The starting design is an antibody Fv, with a heavy chain (HC) and a light chain (LC), modelled against a bacterial CRM domain-containing protein.

Target: MSDALTSAQTRKLKAIAQRLDASIKIGKNGLTDGFLKEVDDALKRDELVKVRFVEFKEEKKELAPKIAEQTQSHLVTRVGHVAVYYREKPDPAKRNIKE

Starting design: VH: QVQLQESGPGLVAPSQSLSITCTVSGFPFTSEFFNWVRQPPGKGLEWLGMILLPRQKYYNSALKSRLSISKDNSKSQVFLKMNSLHTDDTARYYCARLERYRFDYWGQGTTVTVSS VL: DIVLTQSPASLSASVGETVTITCRASGNIDKWLAWYQQKQGKSPQLLVYYASNLADGVPSRFSGSGSGTQYSLKINSLQPDDFGSYYCQHGVSSVTFGGGTKLEIK

In silico complex, binder last:
Amino acid sequence: MSDALTSAQTRKLKAIAQRLDASIKIGKNGLTDGFLKEVDDALKRDELVKVRFVEFKEEKKELAPKIAEQTQSHLVTRVGHVAVYYREKPDPAKRNIKE
Amino acid sequence: QVQLQESGPGLVAPSQSLSITCTVSGFPFTSEFFNWVRQPPGKGLEWLGMILLPRQKYYNSALKSRLSISKDNSKSQVFLKMNSLHTDDTARYYCARLERYRFDYWGQGTTVTVSS
Amino acid sequence: DIVLTQSPASLSASVGETVTITCRASGNIDKWLAWYQQKQGKSPQLLVYYASNLADGVPSRFSGSGSGTQYSLKINSLQPDDFGSYYCQHGVSSVTFGGGTKLEIK
């Protein structure tokens, strides 16, 4: 089981996330394999990704944790209609975000 | 802990409809990926579809026109309906929970025979 | 949709041998692959997820590996309890299973 984020890690990740664009959007088709792959690819590339709920705004509380679950990532924060996910790269030398 | 138990009709005539109920016990129910998977005698596993939320349902594209999946949160039950049965629909029908890209809990399955 | 091609379709082996079962995906699945064991008359049981992580309670003689489109399940020191069928699986909104591998113990 991967480690939970500490409060310090969460604050750092939130600060970095403030400058991110929400380049990935969840639309009317929801949690498709295509959407999950898009999130997974972004996590592999950038480690930190912001997702916007264009649809399912009322279901965001349920869907946001499921996205983290299905991408084996951490749900860093959920504010308004966006959720931020973090997954560190396996190779420490290649990580974008250092502890 | 999550437990899943299927109940169905056993024997059904061709051209009729199949209805199977999966009763879930344990916690939680409302926000889990519940799936239907079938296995014809001596053959492999075939995914039929899943439900997470009332507007978050997905179906096997080859069978979609005949399938309907729904749930009742108050009874912790998931339902499969399949219309226009053929003898090829004879199978053991499982409900299963998907978590983190894998099926971690399976019911024991219920056998449905489609025969005149 | 992803298609999983599993091989061999059947396999006979003796207790103590090592066997390997393969699963090929029609496109890159980035290790999002699980393996299941199904003993006759029973429900499938999870063995491996995310290509290489053992599920709780699974003996360490089972191991999974692979990346991209090619994946393997290896069983070291085969035991009598290991006979049955094995399936690979991918997907969330469009789930697919491999065709299965029937493992028979001599």
């Amino acid at each position: 089981m991967s480690d939970a984020l500490t409060s310090a890690q969460t604050r750092k990740l939130k600060a970095i996330a403030q400058r991110l664009d929400a380049s990935i959007k969840i639309g009317k088709n929801g949690l498709t394999d295509g959407f999950l792959k898009e999130v997974d690819d972004a996590l592999k590339r950038d480690e930190l990704v912001k997702v916007r709920f264009v649809e399912f705004k009322e279901e965001k509380k349920e869907l946001a944790p499921k996205i983290a679950e299905q991408t084996q990532s951490h749900l860093v924060t959920r504010v308004g209609h966006v959720a931020v996910y973090y997954r560190e790269k396996p190779d420490p030398a290649k990580r974008n975000i250092k502890e | 802990q999550v437990q899943l138990q299927e109940s169905g009709p056993g024997l059904v005539a061709p051209s009729q409809s199949l209805s199977i109920t999966c009763t879930v016990s344990g916690f939680p129910f409302t926000s889990e990926f519940f799936n239907w998977v079938r296995q014809p005698p001596g053959k492999g596993l075939e995914w039929l579809g899943m439900i997470l939320l009332p507007r978050q349902k997905y179906y096997n594209s080859a069978l979609k026109s005949r399938l309907s999946i729904s749930k009742d949160n108050s009874k912790s039950q998931v339902f499969l309906k399949m219309n226009s049965l053929h003898t090829d629909d004879t199978a053991r029908y499982y409900c299963a929970r998907l978590e983190r890209y894998r099926f971690d809990y399976w019911g024991q399955g219920t056998t449905v025979t489609v025969s005149s | 949709d992803i298609v999983l091609t599993q091989s061999p379709a059947s396999l006979s082996a003796s207790v103590g041998e090592t066997v390997t079962i393969t699963c090929r995906a029609s496109g890159n699945i980035d290790k999002w692959l699980a393996w299941y064991q199904q003993k006759q008359g029973k429900s499938p049981q999870l063995l491996v997820y995310y290509a290489s992580n053992l599920a709780d309670g699974v003996p360490s003689r089972f191991s999974g590996s692979g990346s991209g489109t090619q994946y393997s399940l290896k069983i070291n020191s085969l035991q009598p309890d290991d006979f049955g069928s094995y399936y690979c699986q991918h997907g969330v909104s469009s789930v697919t299973f491999g065709g299965g591998t029937k493992l028979e113990i001599k």

Every structure and outcome here reflects a computed view of the interface, not a laboratory measurement. Numbering is sequential along each chain, and residues without HC or LC belong to the target.

The HC loops lie along the helix running from Glu59 to Thr71 and reach the loop residues Asn29, Leu31 and Phe56. The LC meets the helix bearing Asp33, Leu36, Asp40 and Lys44, and also touches Gln72.

## Round 1: LC Ser93

LC p.Ser93His replaces a CDR-L3 serine that rests on Thr32 and hydrogen-bonds to both the backbone and side chain of Asp33. Checked in silico, it looks like a major binding downgrade. No reliable pose emerges, perhaps because a ring cannot fit where the small hydroxyl sits.

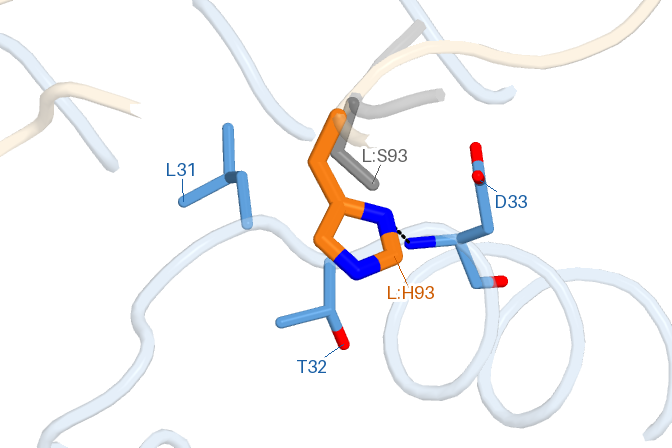
LC p.Ser93His beside Leu31, Thr32 and Asp33, with the old side chain gray, the new one orange and target residues blue. In every panel, a dashed line is a polar contact in that particular model; the text follows the consensus of the predictions, so the two can differ.

## Round 2: LC Val92 and Ser93

LC p.Val92Ile and p.Ser93Asn come together. LC Val92 lies against Leu36 and, like the neighboring serine, bonds to Asp33 through its backbone. The predicted effect is to reduce binding sharply. The complex has no dependable placement; added bulk may crowd the loop, but neither mutation can be singled out.

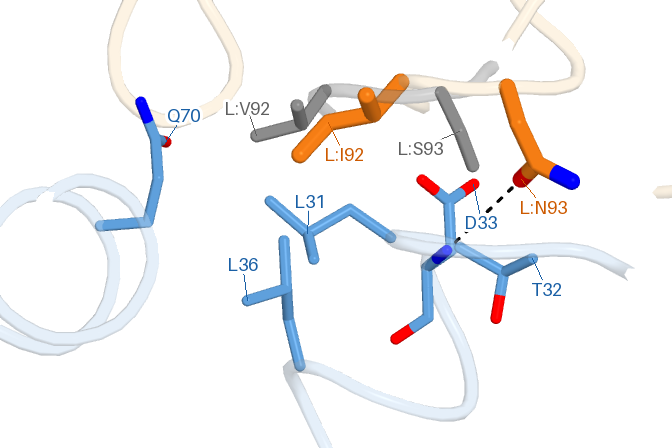
LC p.Val92Ile and p.Ser93Asn near Leu31, Thr32, Asp33, Leu36 and Gln70.

## Round 3: LC Gly91

LC p.Gly91Ala adds a methyl group to a CDR-L3 residue that only grazes Asp33. The variant behaves as a severely compromised binder in the model. Its pose is uncertain, and the faint original contact does not explain why. The loop may need glycine's backbone freedom or small size.

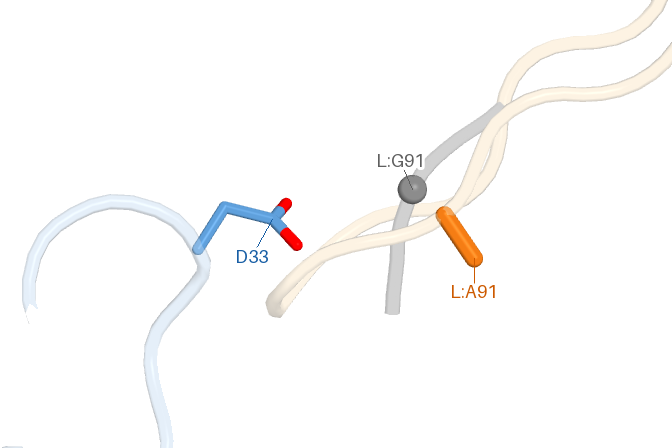
LC p.Gly91Ala laid onto the parent's pose, next to Asp33.

## Round 4: HC Leu98

HC p.Leu98Tyr alters a CDR-H3 residue that brushes Gln70. The computed outcome is a less stable complex. Tyrosine gets no firmer hold on Gln70, while HC Ser31 loses its packing on Glu62 and LC Trp32 loses contacts with Asp40 and Thr71. The ring may nudge neighboring loops.

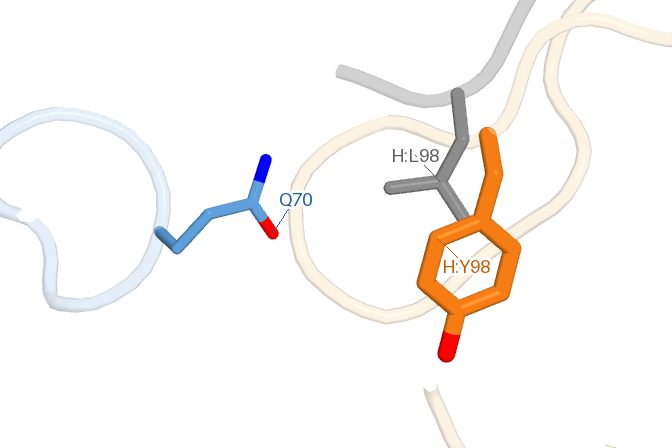
HC p.Leu98Tyr beside Gln70.

## Round 5: LC Ser93

LC p.Ser93Arg puts a long, positive side chain in place of the serine bonded to Asp33. It renders the binder far less sticky in the prediction. No trustworthy pose forms despite the complementary charge, suggesting that fit matters more here.

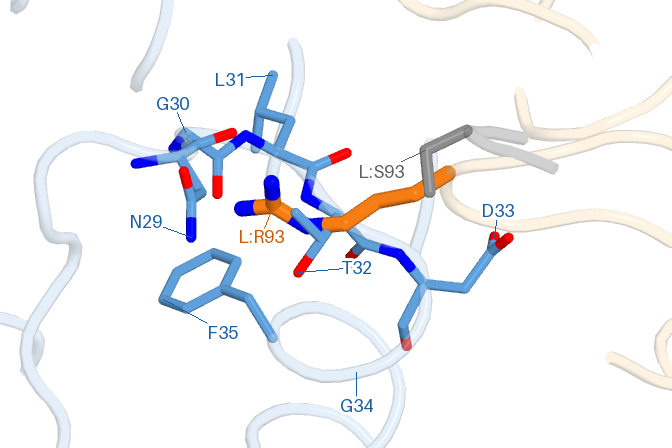
LC p.Ser93Arg laid onto the parent's pose, with the target stretch from Asn29 to Phe35.

## Round 6: HC Gln56 and LC Lys31

HC p.Gln56Met is paired with LC p.Lys31Ile. The CDR-H2 glutamine bonds to the Leu31 backbone and leans on Phe56 and Leu63; the CDR-L1 lysine has no lasting target contact. With both introduced, predicted affinity rises, and this variant becomes the parent sequence.

HC Met56 gives up the hydrogen bond but nestles against Gly30, Leu31, Phe56 and Leu63, a largely hydrophobic patch that plausibly suits it. LC Ile31 makes no steady contact. Elsewhere, HC Ser31 bonds to Glu62 and LC Tyr50 to Gln72, while LC Asp30 loses a salt bridge to Lys37. The credit cannot be divided between the mutations.

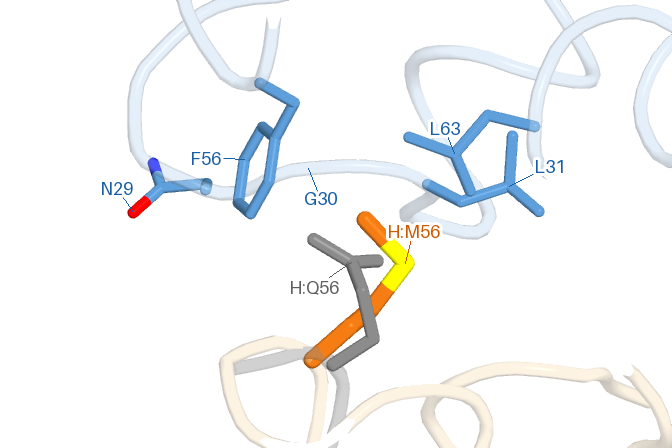
HC p.Gln56Met among Asn29, Gly30, Leu31, Phe56 and Leu63.

## Round 7: HC Arg55 and Tyr58

HC p.Arg55Lys and p.Tyr58Asn both fall in CDR-H2. The arginine lies on Phe56 and forms a salt bridge with Glu59, and the tyrosine bonds to the backbone of Asn29 and Leu31. In silico the pair looks like a wash, so the parent sequence stays. HC Lys55 only skims Phe56 and HC Asn58 has no steady partner. New links from HC Glu99 to Lys66 and HC Arg100 to Gln70 may compensate.

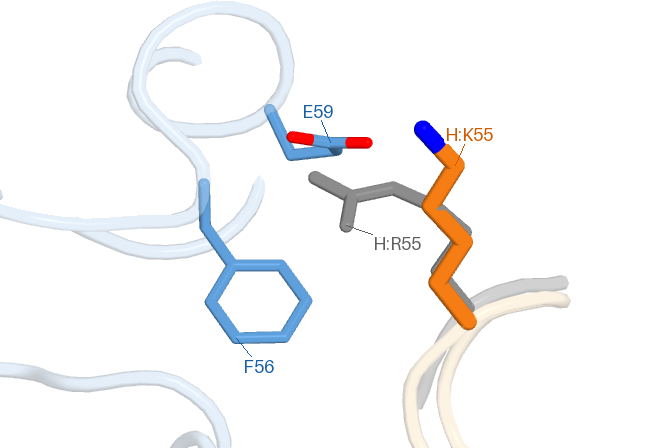
HC p.Arg55Lys near Phe56 and Glu59.

## Round 8: HC Arg100

HC p.Arg100His changes a CDR-H3 residue resting on Glu69. It does essentially nothing to predicted binding and is not carried forward. Histidine keeps the packing and adds hydrogen bonds involving the backbone, so arginine's charge seems dispensable.

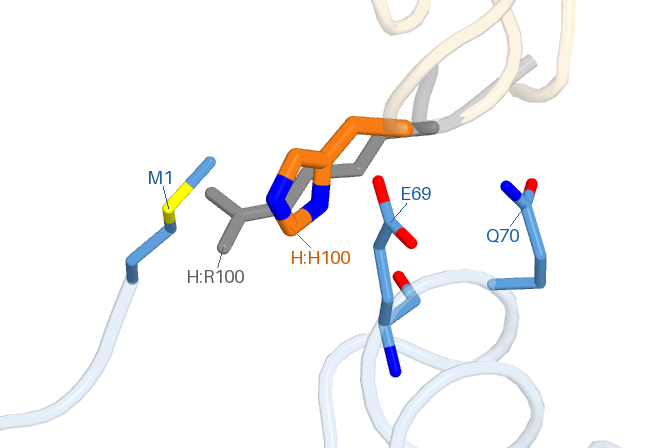
HC p.Arg100His with Met1, Glu69 and Gln70.

## Round 9: HC Tyr58 and LC Tyr50

HC p.Tyr58Trp and LC p.Tyr50Val replace two tyrosines, the first bonded to the Asn29 and Leu31 backbone, the second packed against and bonded to Gln72. The variant is modelled as a greatly weakened binder. HC Trp58 lies on Leu31 without those bonds, HC Phe33 loses Leu31, and LC Val50 hardly reaches Gln72. Since round 7 tolerates losing HC Tyr58, tryptophan's bulk or the LC mutation may be responsible.

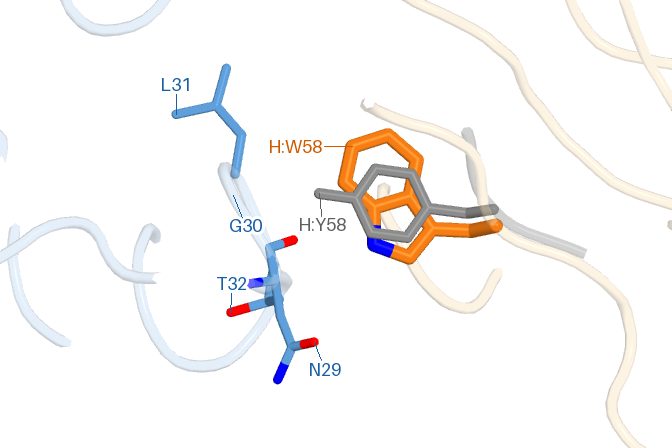
HC p.Tyr58Trp beside Asn29, Gly30, Leu31 and Thr32.

## Round 10: LC Gly91

LC p.Gly91Asn gives a polar side chain to the glycine at the edge of Asp33. The prediction is a strongly destabilized complex. As with alanine, no credible pose results, which suggests little tolerance for a side chain here.

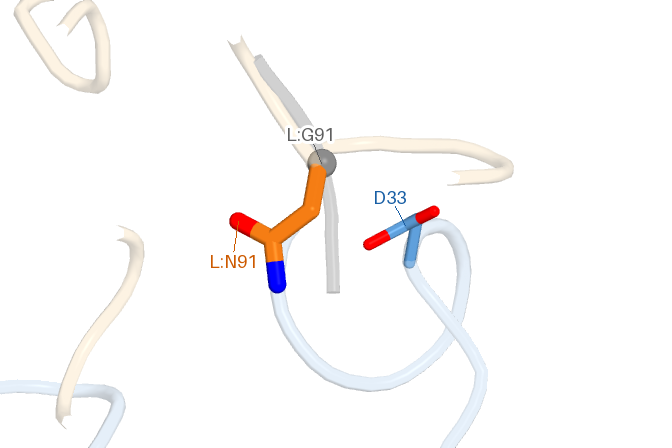
LC p.Gly91Asn laid onto the parent's pose, next to Asp33.

## Round 11: LC Ser94

LC p.Ser94Leu replaces a CDR-L3 serine whose backbone bonds to Asp33. The binder is expected to be much less sticky. The bond disappears, as do HC contacts with Glu62 and the packing of LC Trp32 on Gln72. Leucine probably shifts the loop, so even a backbone contact can depend on the side chain.

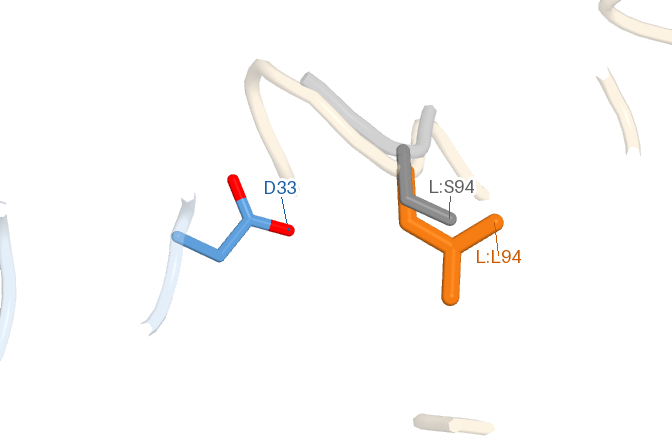
LC p.Ser94Leu beside Asp33.

## Round 12: HC Glu99

HC p.Glu99Tyr changes a CDR-H3 glutamate that sits near the like-charged Glu69. Computed affinity rises, and the mutation joins the parent sequence. Tyrosine packs against Glu69, and HC Arg100 gains contacts with the Glu69 backbone and Gln72. Trading repulsion for a neutral packing surface is the likely benefit.

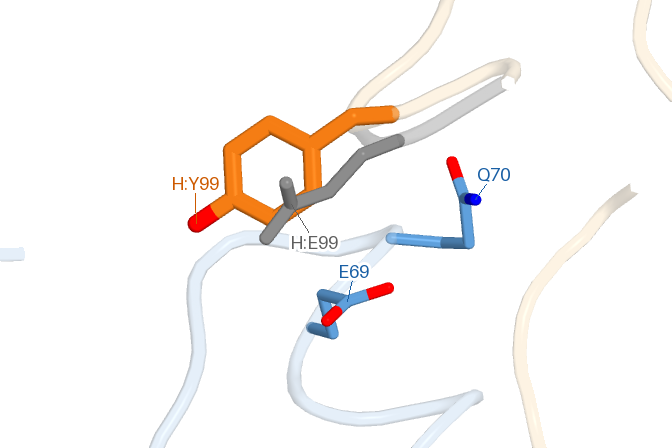
HC p.Glu99Tyr with Glu69 and Gln70.

## Round 13: HC Phe33

HC p.Phe33Glu removes a CDR-H1 ring seated against Leu31, Lys66 and Gln70. Checked in silico, it looks like a binding downgrade. Glutamate loses Leu31 and only grazes the other two, forming no salt bridge with Lys66. The site appears to prefer a broad nonpolar surface.

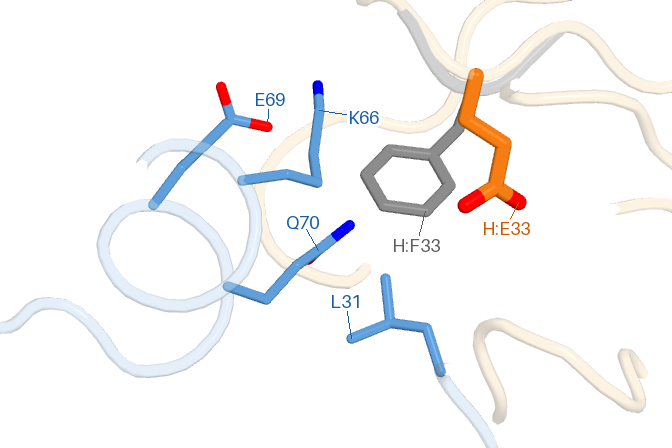
HC p.Phe33Glu among Leu31, Lys66, Glu69 and Gln70.

## Round 14: HC Tyr101

HC p.Tyr101Arg replaces a CDR-H3 tyrosine that now packs on Leu36 and Gln70. Its predicted effect is to improve binding, and it enters the parent sequence. Arginine makes hydrogen bonds with Gln70 involving each residue's backbone, and LC Val92 gains packing there, although HC Arg100 loses its round 12 gains. The added polar anchoring may explain the result, perhaps helped by positive charge near an acidic surface.

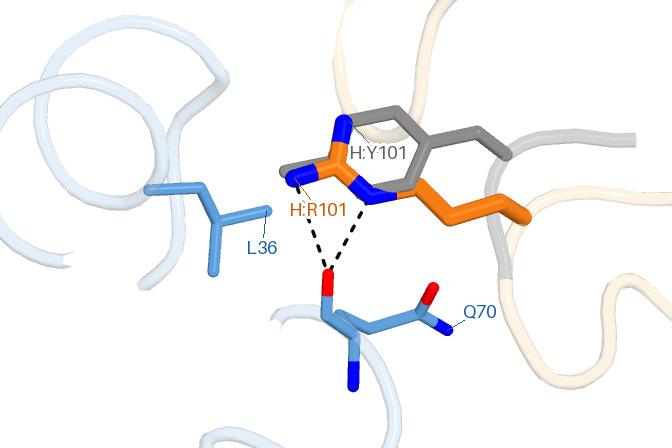
HC p.Tyr101Arg beside Leu36 and Gln70.

## Round 15: LC Val92 and Ser94

LC p.Val92Trp and p.Ser94Gln alter two residues whose backbones bond to Asp33, the valine also touching Leu36 and Gln70. The variant behaves as a badly compromised binder in the model. LC Trp92 keeps its contacts and adds Leu31 and Thr32, but LC Gln94 loses its bond and HC Phe33 loses Leu31 and Gln70. Tryptophan may displace that ring, though the loss at LC position 94, echoing round 11, could suffice.

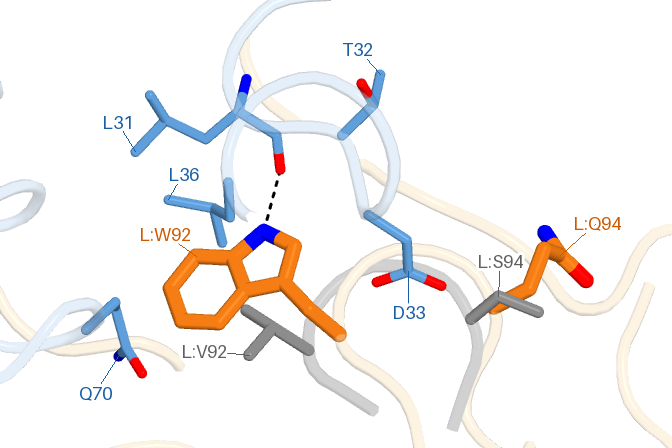
LC p.Val92Trp and p.Ser94Gln with Leu31, Thr32, Asp33, Leu36 and Gln70.

## Round 16: HC Ser31 and Phe33

HC p.Ser31Asp accompanies HC p.Phe33Glu in CDR-H1. The serine bonds to Glu62 and, through its backbone, Lys66; the ring covers Leu31, Lys66 and Gln70. The computed outcome is a greatly destabilized complex. The pose shifts, both new residues make only glancing contact, and LC Ser93 and Ser94 each lose a bond to Asp33. The drop exceeds round 13's, possibly because Glu62 repels the aspartate, though the parent sequences differ.

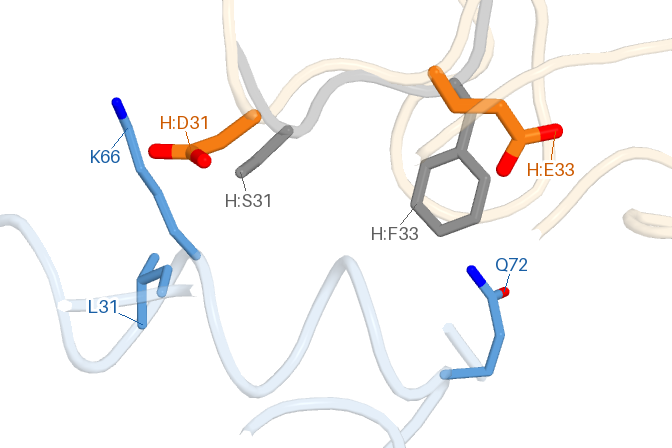
HC p.Ser31Asp and p.Phe33Glu with Leu31, Lys66 and Gln72, the parent laid onto the new pose.

## The final design

The best design comes from round 14 and carries HC p.Gln56Met, p.Glu99Tyr and p.Tyr101Arg with LC p.Lys31Ile. It is predicted to bind far better than the starting design, with a confidently modelled interface.

Final design: VH: QVQLQESGPGLVAPSQSLSITCTVSGFPFTSEFFNWVRQPPGKGLEWLGMILLPRMKYYNSALKSRLSISKDNSKSQVFLKMNSLHTDDTARYYCARLYRRRFDYWGQGTTVTVSS VL: DIVLTQSPASLSASVGETVTITCRASGNIDIWLAWYQQKQGKSPQLLVYYASNLADGVPSRFSGSGSGTQYSLKINSLQPDDFGSYYCQHGVSSVTFGGGTKLEIK

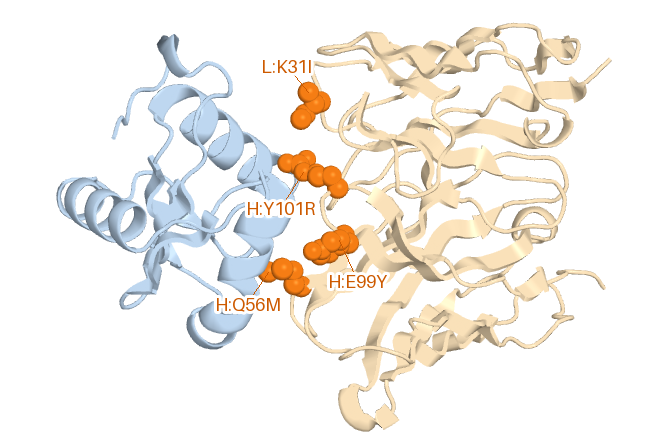
The whole final complex, with the target pale blue, the binder pale orange and side chains that differ from the start as orange spheres.

## What this target wants

The predictions favor a compact CDR-L3 against Asp33, with glycine at LC 91, serines at LC 93 and 94, and valine retained at LC 92. They favor nonpolar cover for Leu31, Phe56 and Leu63 from HC Phe33 and HC Met56, although methionine is seen only alongside LC Ile31. Along the helix from Glu59 to Thr71, they favor a small hydrogen-bonding residue at HC 31, a neutral ring at HC 99 and arginine at HC 101. HC positions 55 and 100 appear more forgiving.

The changes to avoid, on these predictions, are larger side chains in CDR-L3, tyrosine at HC 98, and acidic residues at HC 33 or facing Glu62 and Glu69. HC Tyr58 and LC Tyr50 are best kept until the mutations of round 9 are tried separately.